Interviewer: The target is a DUF45 domain-containing protein: MIATTEEQHLLEKWQKKLCLQEWRIKLVTHLRPEEMSVSNAAGCTDWSESIKTARIEIINPACYGDRIVPFNFEKTLVHELLHLKFSFWCQDEYSVADRLMHQMIDDLARALTEGDSDED

The starting minibinder is: SDLYRSEYDDDYYFSEYGPAGASYRFLRFLRRNPGVDRDSPAFREALADMDEEREEVGPALDRFLEFSVRLLMN

Modelled complex:
Amino acid sequence: MIATTEEQHLLEKWQKKLCLQEWRIKLVTHLRPEEMSVSNAAGCTDWSESIKTARIEIINPACYGDRIVPFNFEKTLVHELLHLKFSFWCQDEYSVADRLMHQMIDDLARALTEGDSDED
Amino acid sequence: SDLYRSEYDDDYYFSEYGPAGASYRFLRFLRRNPGVDRDSPAFREALADMDEEREEVGPALDRFLEFSVRLLMN
Repeated sequence: MIATTEEQHLLEKWQKKLCLQEWRIKLVTHLRPEEMSVSNAAGCTDWSESIKTARIEIINPACYGDRIVPFNFEKTLVHELLHLKFSFWCQDEYSVADRLMHQMIDDLARALTEGDSDED
Repeated sequence: SDLYRSEYDDDYYFSEYGPAGASYRFLRFLRRNPGVDRDSPAFREALADMDEEREEVGPALDRFLEFSVRLLMN
């Protein structure tokens, strides 16, 4: 459940690239669904802006299941980090604005971590 | 201090907004054209679909676009 050396290096790379080095982040990975703070989530971020502290949870790939979108650890990590970058963009949960914010964060994570595809 | 939580559910976002949305098309354009002039017709055309989202996103849109340009064009 503690992040591996490789996962910790990936976190540090993206903290630098996203200019989030002031954040103290605890990365916990390979969580079983019952260990995740939110069921059905591939990733979850809890944070406090005032003390710049966050905990990022990422599901065990073996527990991800057969979902429409394939599991991508790096994209999931970047998606969660972008919540910290845009923490000022808090919206009412499940509002249209909240859904749009989550889509745009995920689109940016995709653009940053996935190469070109035949989608265009 | 306040504690906040956000979650990521791939199936939820995929089913609601599909694999390609206005923001992804714009972000992909930026990634493929890092030297593009922000005042060019090409940049304006890539932004066109995003302007439809401005009413929903509000002032945060400009911050998102500025950050995305910084990351993807440099």

Designer: All structures and outcomes here are computed predictions, not laboratory measurements.

Interviewer: The first design changes binder tyrosine 8 to leucine and alanine 60 to leucine. The tyrosine hydrogen-bonds to target Lys75 and Asp106, and the alanine touches target Trp89. What happens?

Designer: Predicted binding is about the same, so the start remains our baseline. Binder Leu8 loses those bonds, while Leu60 adds target Phe86 and Met101. A loss and a gain may cancel.

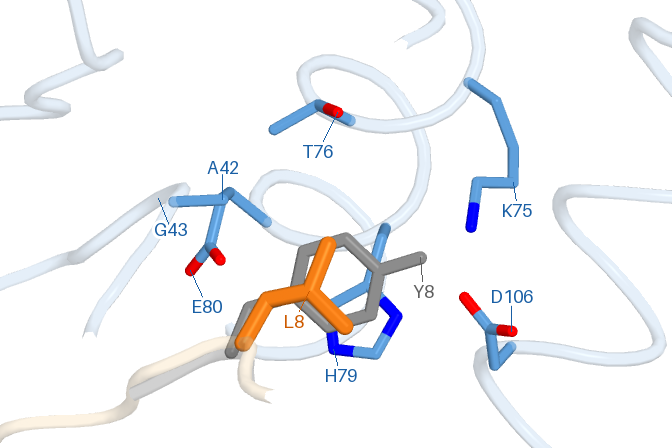
Tyrosine 8 to leucine near target Lys75, His79 and Asp106, with the old side chain gray, the new one orange and target residues blue. Each close-up shows one of several predicted models, with close polar atoms joined by dashes; some don't hold up in repeat predictions, and the text doesn't count them.

Interviewer: What about serine 23 to leucine with phenylalanine 64 to tryptophan? The serine hydrogen-bonds to target Asp107, and the phenylalanine sits among target Phe86, Trp89, Met104 and Leu108.

Designer: Predicted binding is far weaker. No reliable arrangement of the complex emerges, so contacts cannot explain the drop, and neither replacement can be blamed alone.

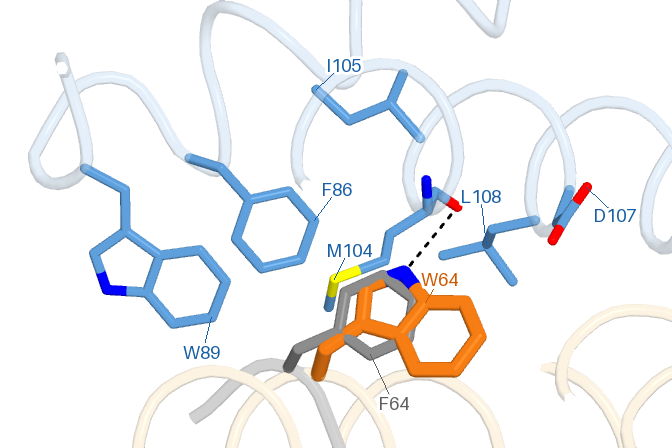
Phenylalanine 64 to tryptophan, with target Phe86, Trp89, Met104 and Leu108.

Interviewer: And valine 57 to leucine? This residue in the binder's fourth helix rests against target Trp89 and Leu100.

Designer: That is expected to enhance affinity, and it becomes the baseline. Leucine contacts target Ala97 and Met104 instead, while binder Glu52 and Glu53 settle against the same target helix. The longer side chain probably fits this hydrophobic surface better.

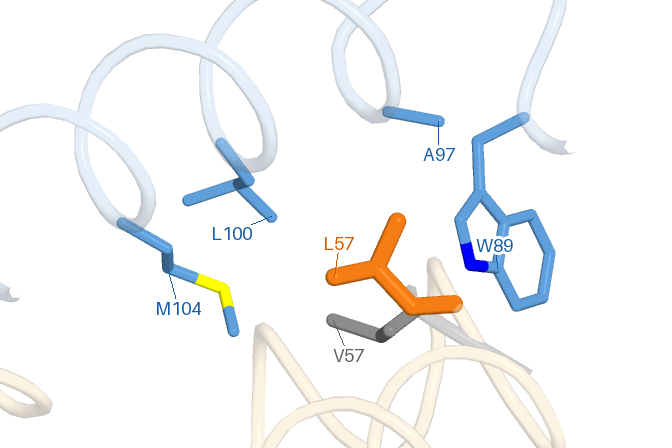
Valine 57 to leucine, with target Trp89, Ala97, Leu100 and Met104.

Interviewer: How does tyrosine 17 to glutamine fare, in a binder loop touching target Arg99?

Designer: Predicted affinity hardly moves, and the baseline stays. Glutamine only grazes target Val69, Lys75 and Asp106, suggesting the ring's contact contributes little.

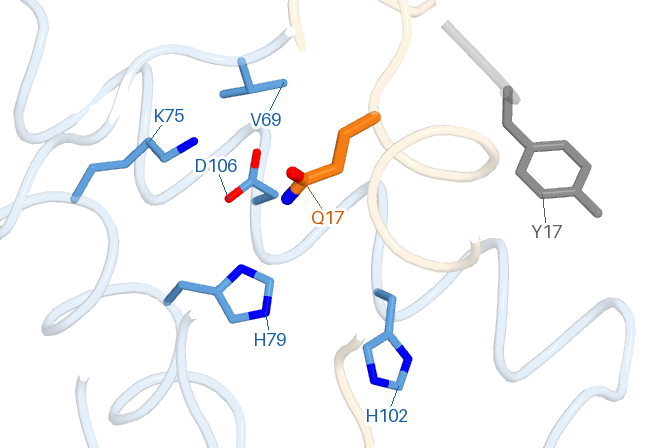
Tyrosine 17 to glutamine near target Val69, Lys75 and Asp106, with the old binder overlaid on the new pose.

Interviewer: Take glycine 21 to alanine with alanine 60 to tryptophan. The glycine skims target Gln103 and Asp107, and binder Ala60 meets target Trp89.

Designer: Modelled binding is similar, so neither is kept. Binder Ala21 makes no lasting contact. The tryptophan spreads across target Phe86, Trp89, Met101, Met104 and Ile105, but binder Leu57 loses target Met104, so the two may compete for space.

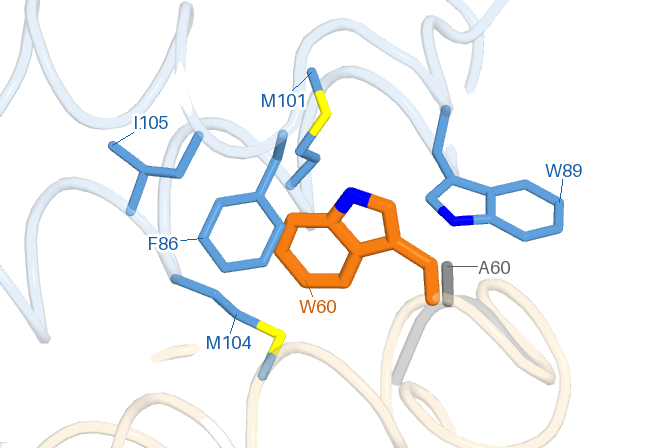
Alanine 60 to tryptophan, with target Phe86, Trp89, Met101 and Met104.

Interviewer: What of aspartate 10 to proline, where the binder's first helix begins against target Ala42?

Designer: Predicted binding is stronger, and proline joins the baseline. It retains target Ala42 and adds Tyr64 and Val69. Its nonpolar ring likely suits that patch and may also steady the start of the helix.

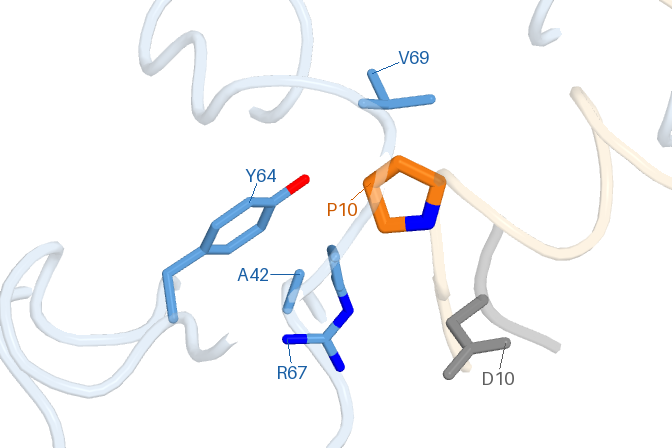
Aspartate 10 to proline near target Ala42, Tyr64 and Val69, with the old binder overlaid on the new pose.

Interviewer: And serine 23 to tyrosine, where the binder's second helix hydrogen-bonds to target Asp107?

Designer: Expected affinity is essentially unchanged, so serine stays. Tyrosine lies against target Met104 and Asp107, but the serine's bond disappears, as do binder backbone bonds to target Asp107 and Arg110. It looks like an even trade.

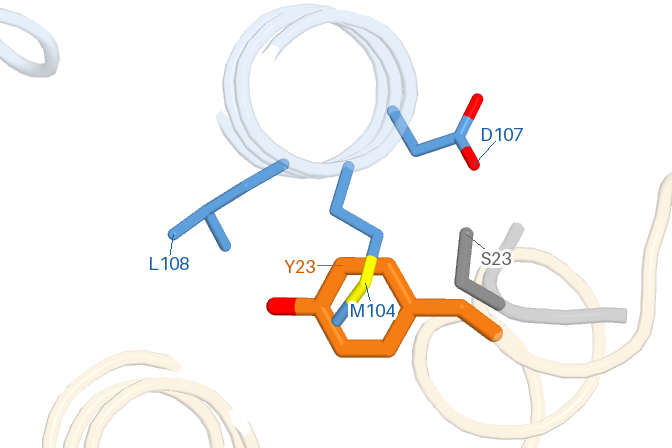
Serine 23 to tyrosine, with target Met104, Asp107 and Leu108.

Interviewer: Consider phenylalanine 14 to leucine with leucine 61 to tyrosine. The former touches target Ile68 and Val69, the latter target Met104.

Designer: Together they are expected to enhance affinity, and both enter the baseline. Binder Leu14 keeps the same partners, while Tyr61 only brushes target Met104. The contacts do not explain the gain or show which replacement matters.

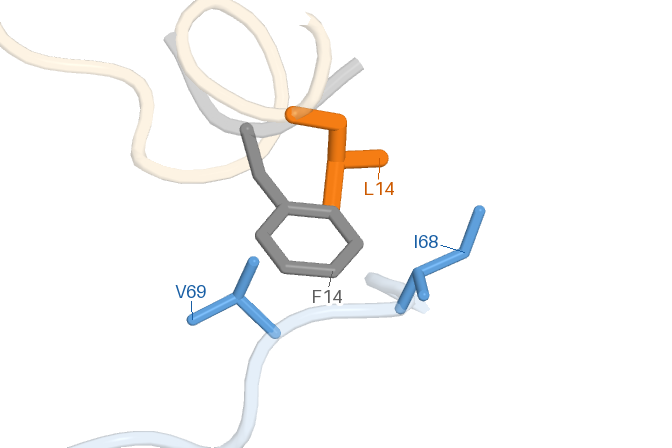
Phenylalanine 14 to leucine, with target Ile68 and Val69.

Interviewer: What about aspartate 2 to leucine? This binder loop residue hydrogen-bonds to target Ser48 and Ser50.

Designer: Predicted binding holds level, and the baseline stands. Leucine loses those bonds and makes only glancing contact. They probably add little, perhaps because water can satisfy the same groups.

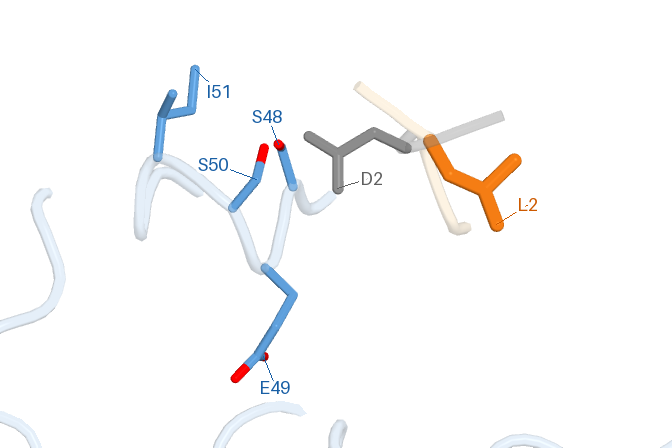
Aspartate 2 to leucine, with target Ser48, Glu49 and Ser50.

Interviewer: And arginine 28 to glycine, in the binder's second helix, just within reach of target Glu119?

Designer: Predicted binding is weaker. Glycine has no stable contact, binder Arg32 loses its salt bridge to target Asp116, and binder Tyr24 leaves target Ala111. Glycine may loosen the helix, and it removes a positive charge near an acidic target loop.

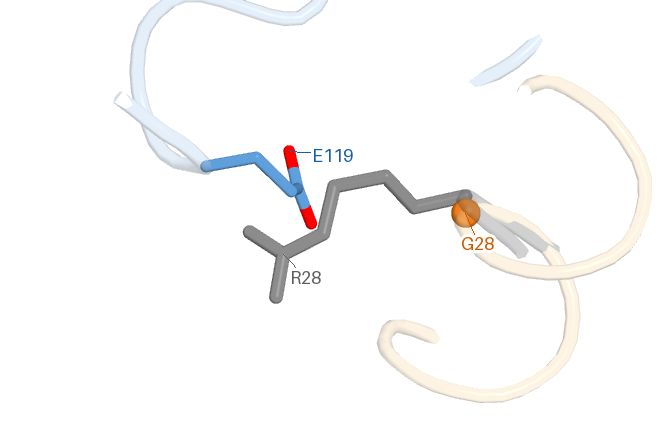
Arginine 28 to glycine, with target Glu119.

Interviewer: Suppose we pair aspartate 11 to serine with leucine 57 to phenylalanine. The aspartate hydrogen-bonds to the backbone of target Ile68 and Val69, and the leucine contacts target Ala97, Met101 and Met104.

Designer: The pair is expected to reduce affinity. Serine scarcely reaches target Val69, while phenylalanine sits on target Leu100 and Met104, and binder Glu52 and Glu53 lose contacts there. Either the missing bonds or the bulkier ring could be responsible.

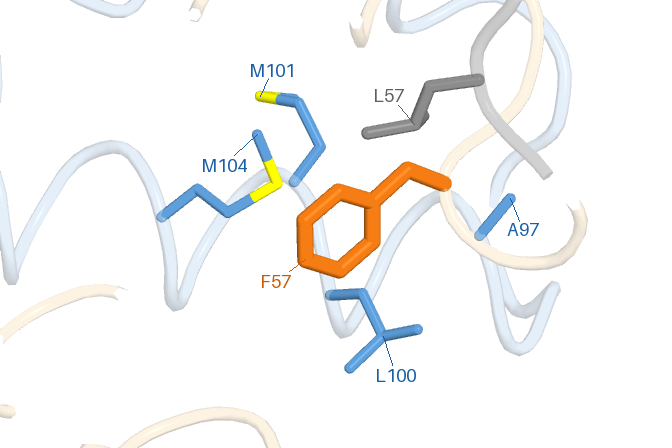
Leucine 57 to phenylalanine, with target Ala97, Leu100, Met101 and Met104.

Interviewer: What about tyrosine 61 to phenylalanine with arginine 63 to glutamate? From the binder's fifth helix, they lightly touch target Met104 and Phe86, respectively.

Designer: There is little change in predicted affinity, so neither is adopted. Phenylalanine rests on target Met104, and glutamate hydrogen-bonds to target Trp89. These added contacts apparently bring no net benefit.

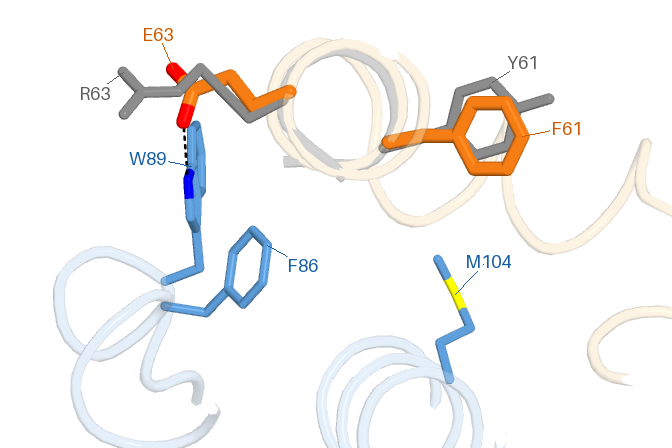
Tyrosine 61 to phenylalanine and arginine 63 to glutamate, with target Phe86, Trp89 and Met104.

Interviewer: And aspartate 11 to tyrosine? Besides bonding to the target backbone, the aspartate lies against target Arg67 and Ile68.

Designer: Predicted binding is much weaker. Tyrosine finds no steady partner, and neighbouring binder Pro10 loses target Ala42 and Tyr64. The large ring probably cannot reproduce the carboxylate's hold on the loop.

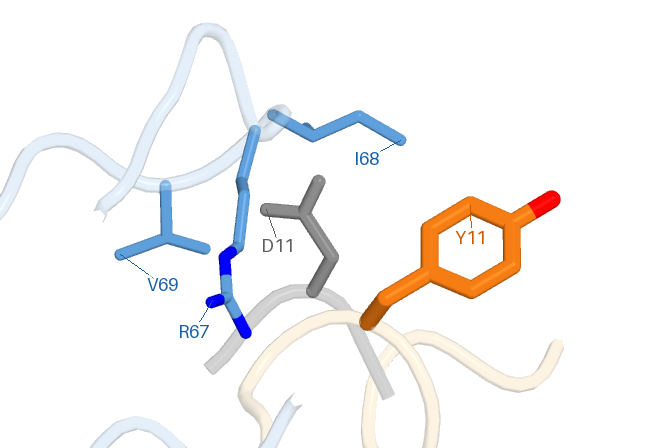
Aspartate 11 to tyrosine, with target Arg67, Ile68 and Val69.

Interviewer: How about proline 10 to isoleucine, against target Ala42, Tyr64 and Val69?

Designer: This design is expected to reduce affinity. Of those partners, isoleucine keeps only Val69, and binder Asp11 loses its bond to that residue's backbone. Proline's shape and rigidity seem to matter beyond being nonpolar.

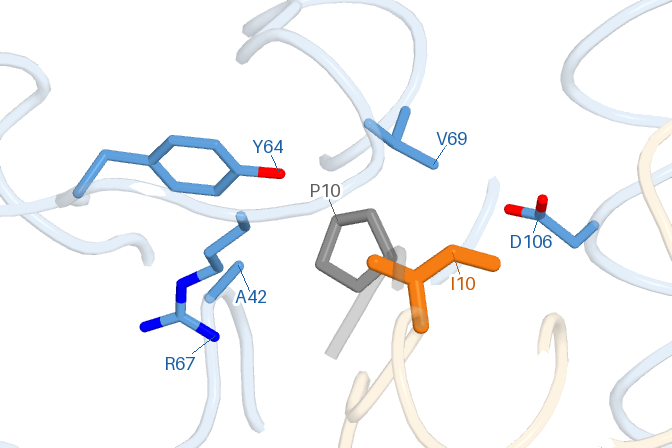
Proline 10 to isoleucine, with target Ala42, Tyr64 and Val69.

Interviewer: Take aspartate 11 to tryptophan with tyrosine 24 to glutamine. The aspartate holds the target loop at Ile68 and Val69, and the tyrosine lies across target Asp107, Arg110 and Ala111.

Designer: Predicted affinity falls sharply. Tryptophan makes no consistent contact, and glutamine retains only the backbone bond to target Asp107. Binder Pro10 again loses contacts, as with tyrosine at position 11, though both replacements may contribute.

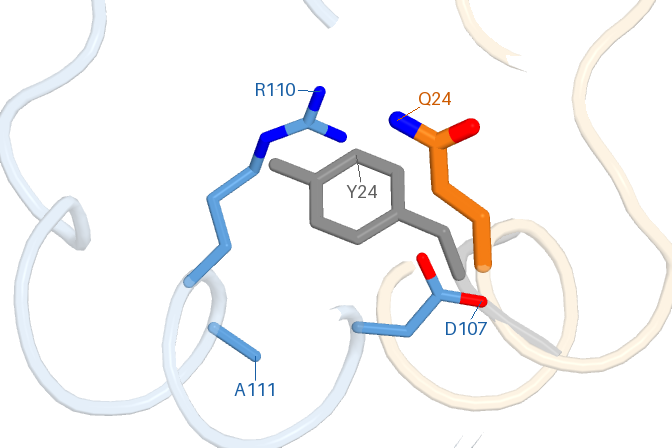
Tyrosine 24 to glutamine, with target Asp107, Arg110 and Ala111.

Interviewer: What does aspartate 11 to glycine do at that same target loop?

Designer: Predicted binding is weaker. Glycine merely grazes target Val69, and contacts elsewhere persist. This suggests the aspartate's own interactions matter, with large rings adding a further penalty by disturbing their neighbours.

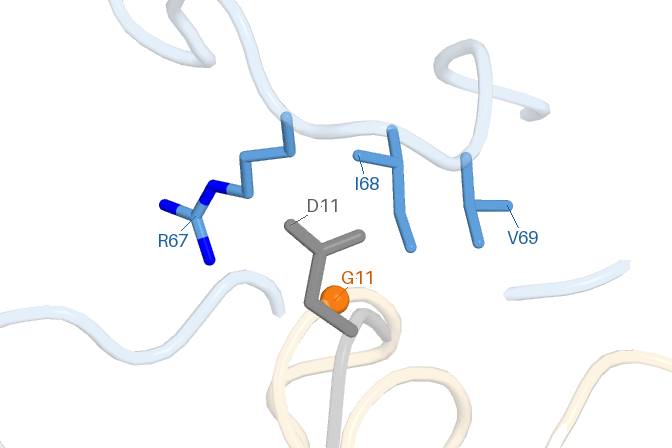
Aspartate 11 to glycine, with target Arg67, Ile68 and Val69.

Interviewer: And tyrosine 8 to arginine with glutamate 16 to aspartate? On the binder's strand, the tyrosine pairs backbones with target Ala42 and Gly43 and contacts target Thr76, His79 and Asp106. The glutamate skims target Gln103.

Designer: The combination is expected to reduce affinity. Arginine turns toward target His102 and forms a salt bridge with Asp98, losing that backbone pairing, while aspartate has no regular partner. Disruption of the strand is a plausible cause, but neither replacement is isolated.

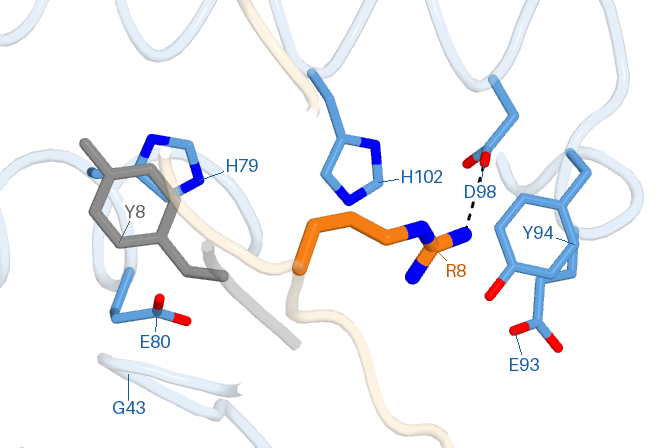
Tyrosine 8 to arginine, with target Gly43, His79, Asp98 and His102.

Interviewer: Which design ranks highest overall?

Designer: The one carrying valine 57 to leucine, aspartate 10 to proline, phenylalanine 14 to leucine and leucine 61 to tyrosine. Its predicted binding is far stronger than the start's, and its interface is confidently modelled.

Its sequence is: SDLYRSEYDPDYYLSEYGPAGASYRFLRFLRRNPGVDRDSPAFREALADMDEEREELGPAYDRFLEFSVRLLMN

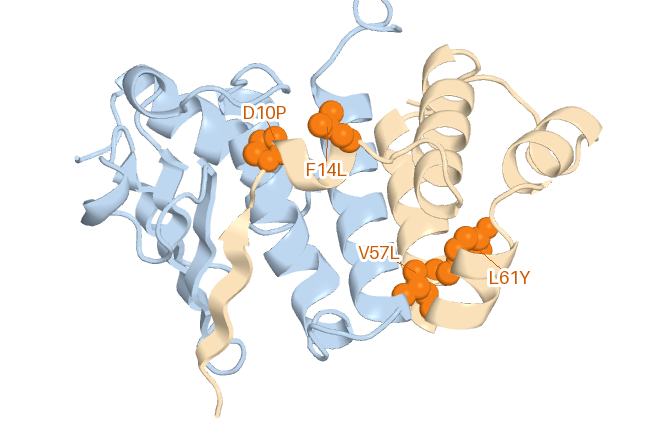
The final complex, with the target pale blue, the binder pale orange and side chains differing from the start as orange spheres.

Interviewer: What does this target want from a binder?

Designer: The predictions favor a strand in which binder Tyr4, Ser6 and Tyr8 pair with the target backbone between Ala42 and Trp47. After it, they favor a rigid proline at 10 and an aspartate at 11 that bonds to the backbone of target Ile68 and Val69.

On the target's hydrophobic helices, they favor a medium-sized leucine at binder position 57, alongside nonpolar Phe64, Phe67, Leu71 and Leu72, though the last three are never varied. Binder Leu14 and Tyr61 are supported only as a pair. In the binder's second helix, Tyr24 covers target Arg110 and Ala111, and arginines face target Asp116 and Glu119.

They disfavor glycine or a large ring at binder position 11, isoleucine at 10 and glycine at 28. Extra bulk at 23 or 60 shows no predicted benefit in these designs, so new contacts should be weighed against those they displace.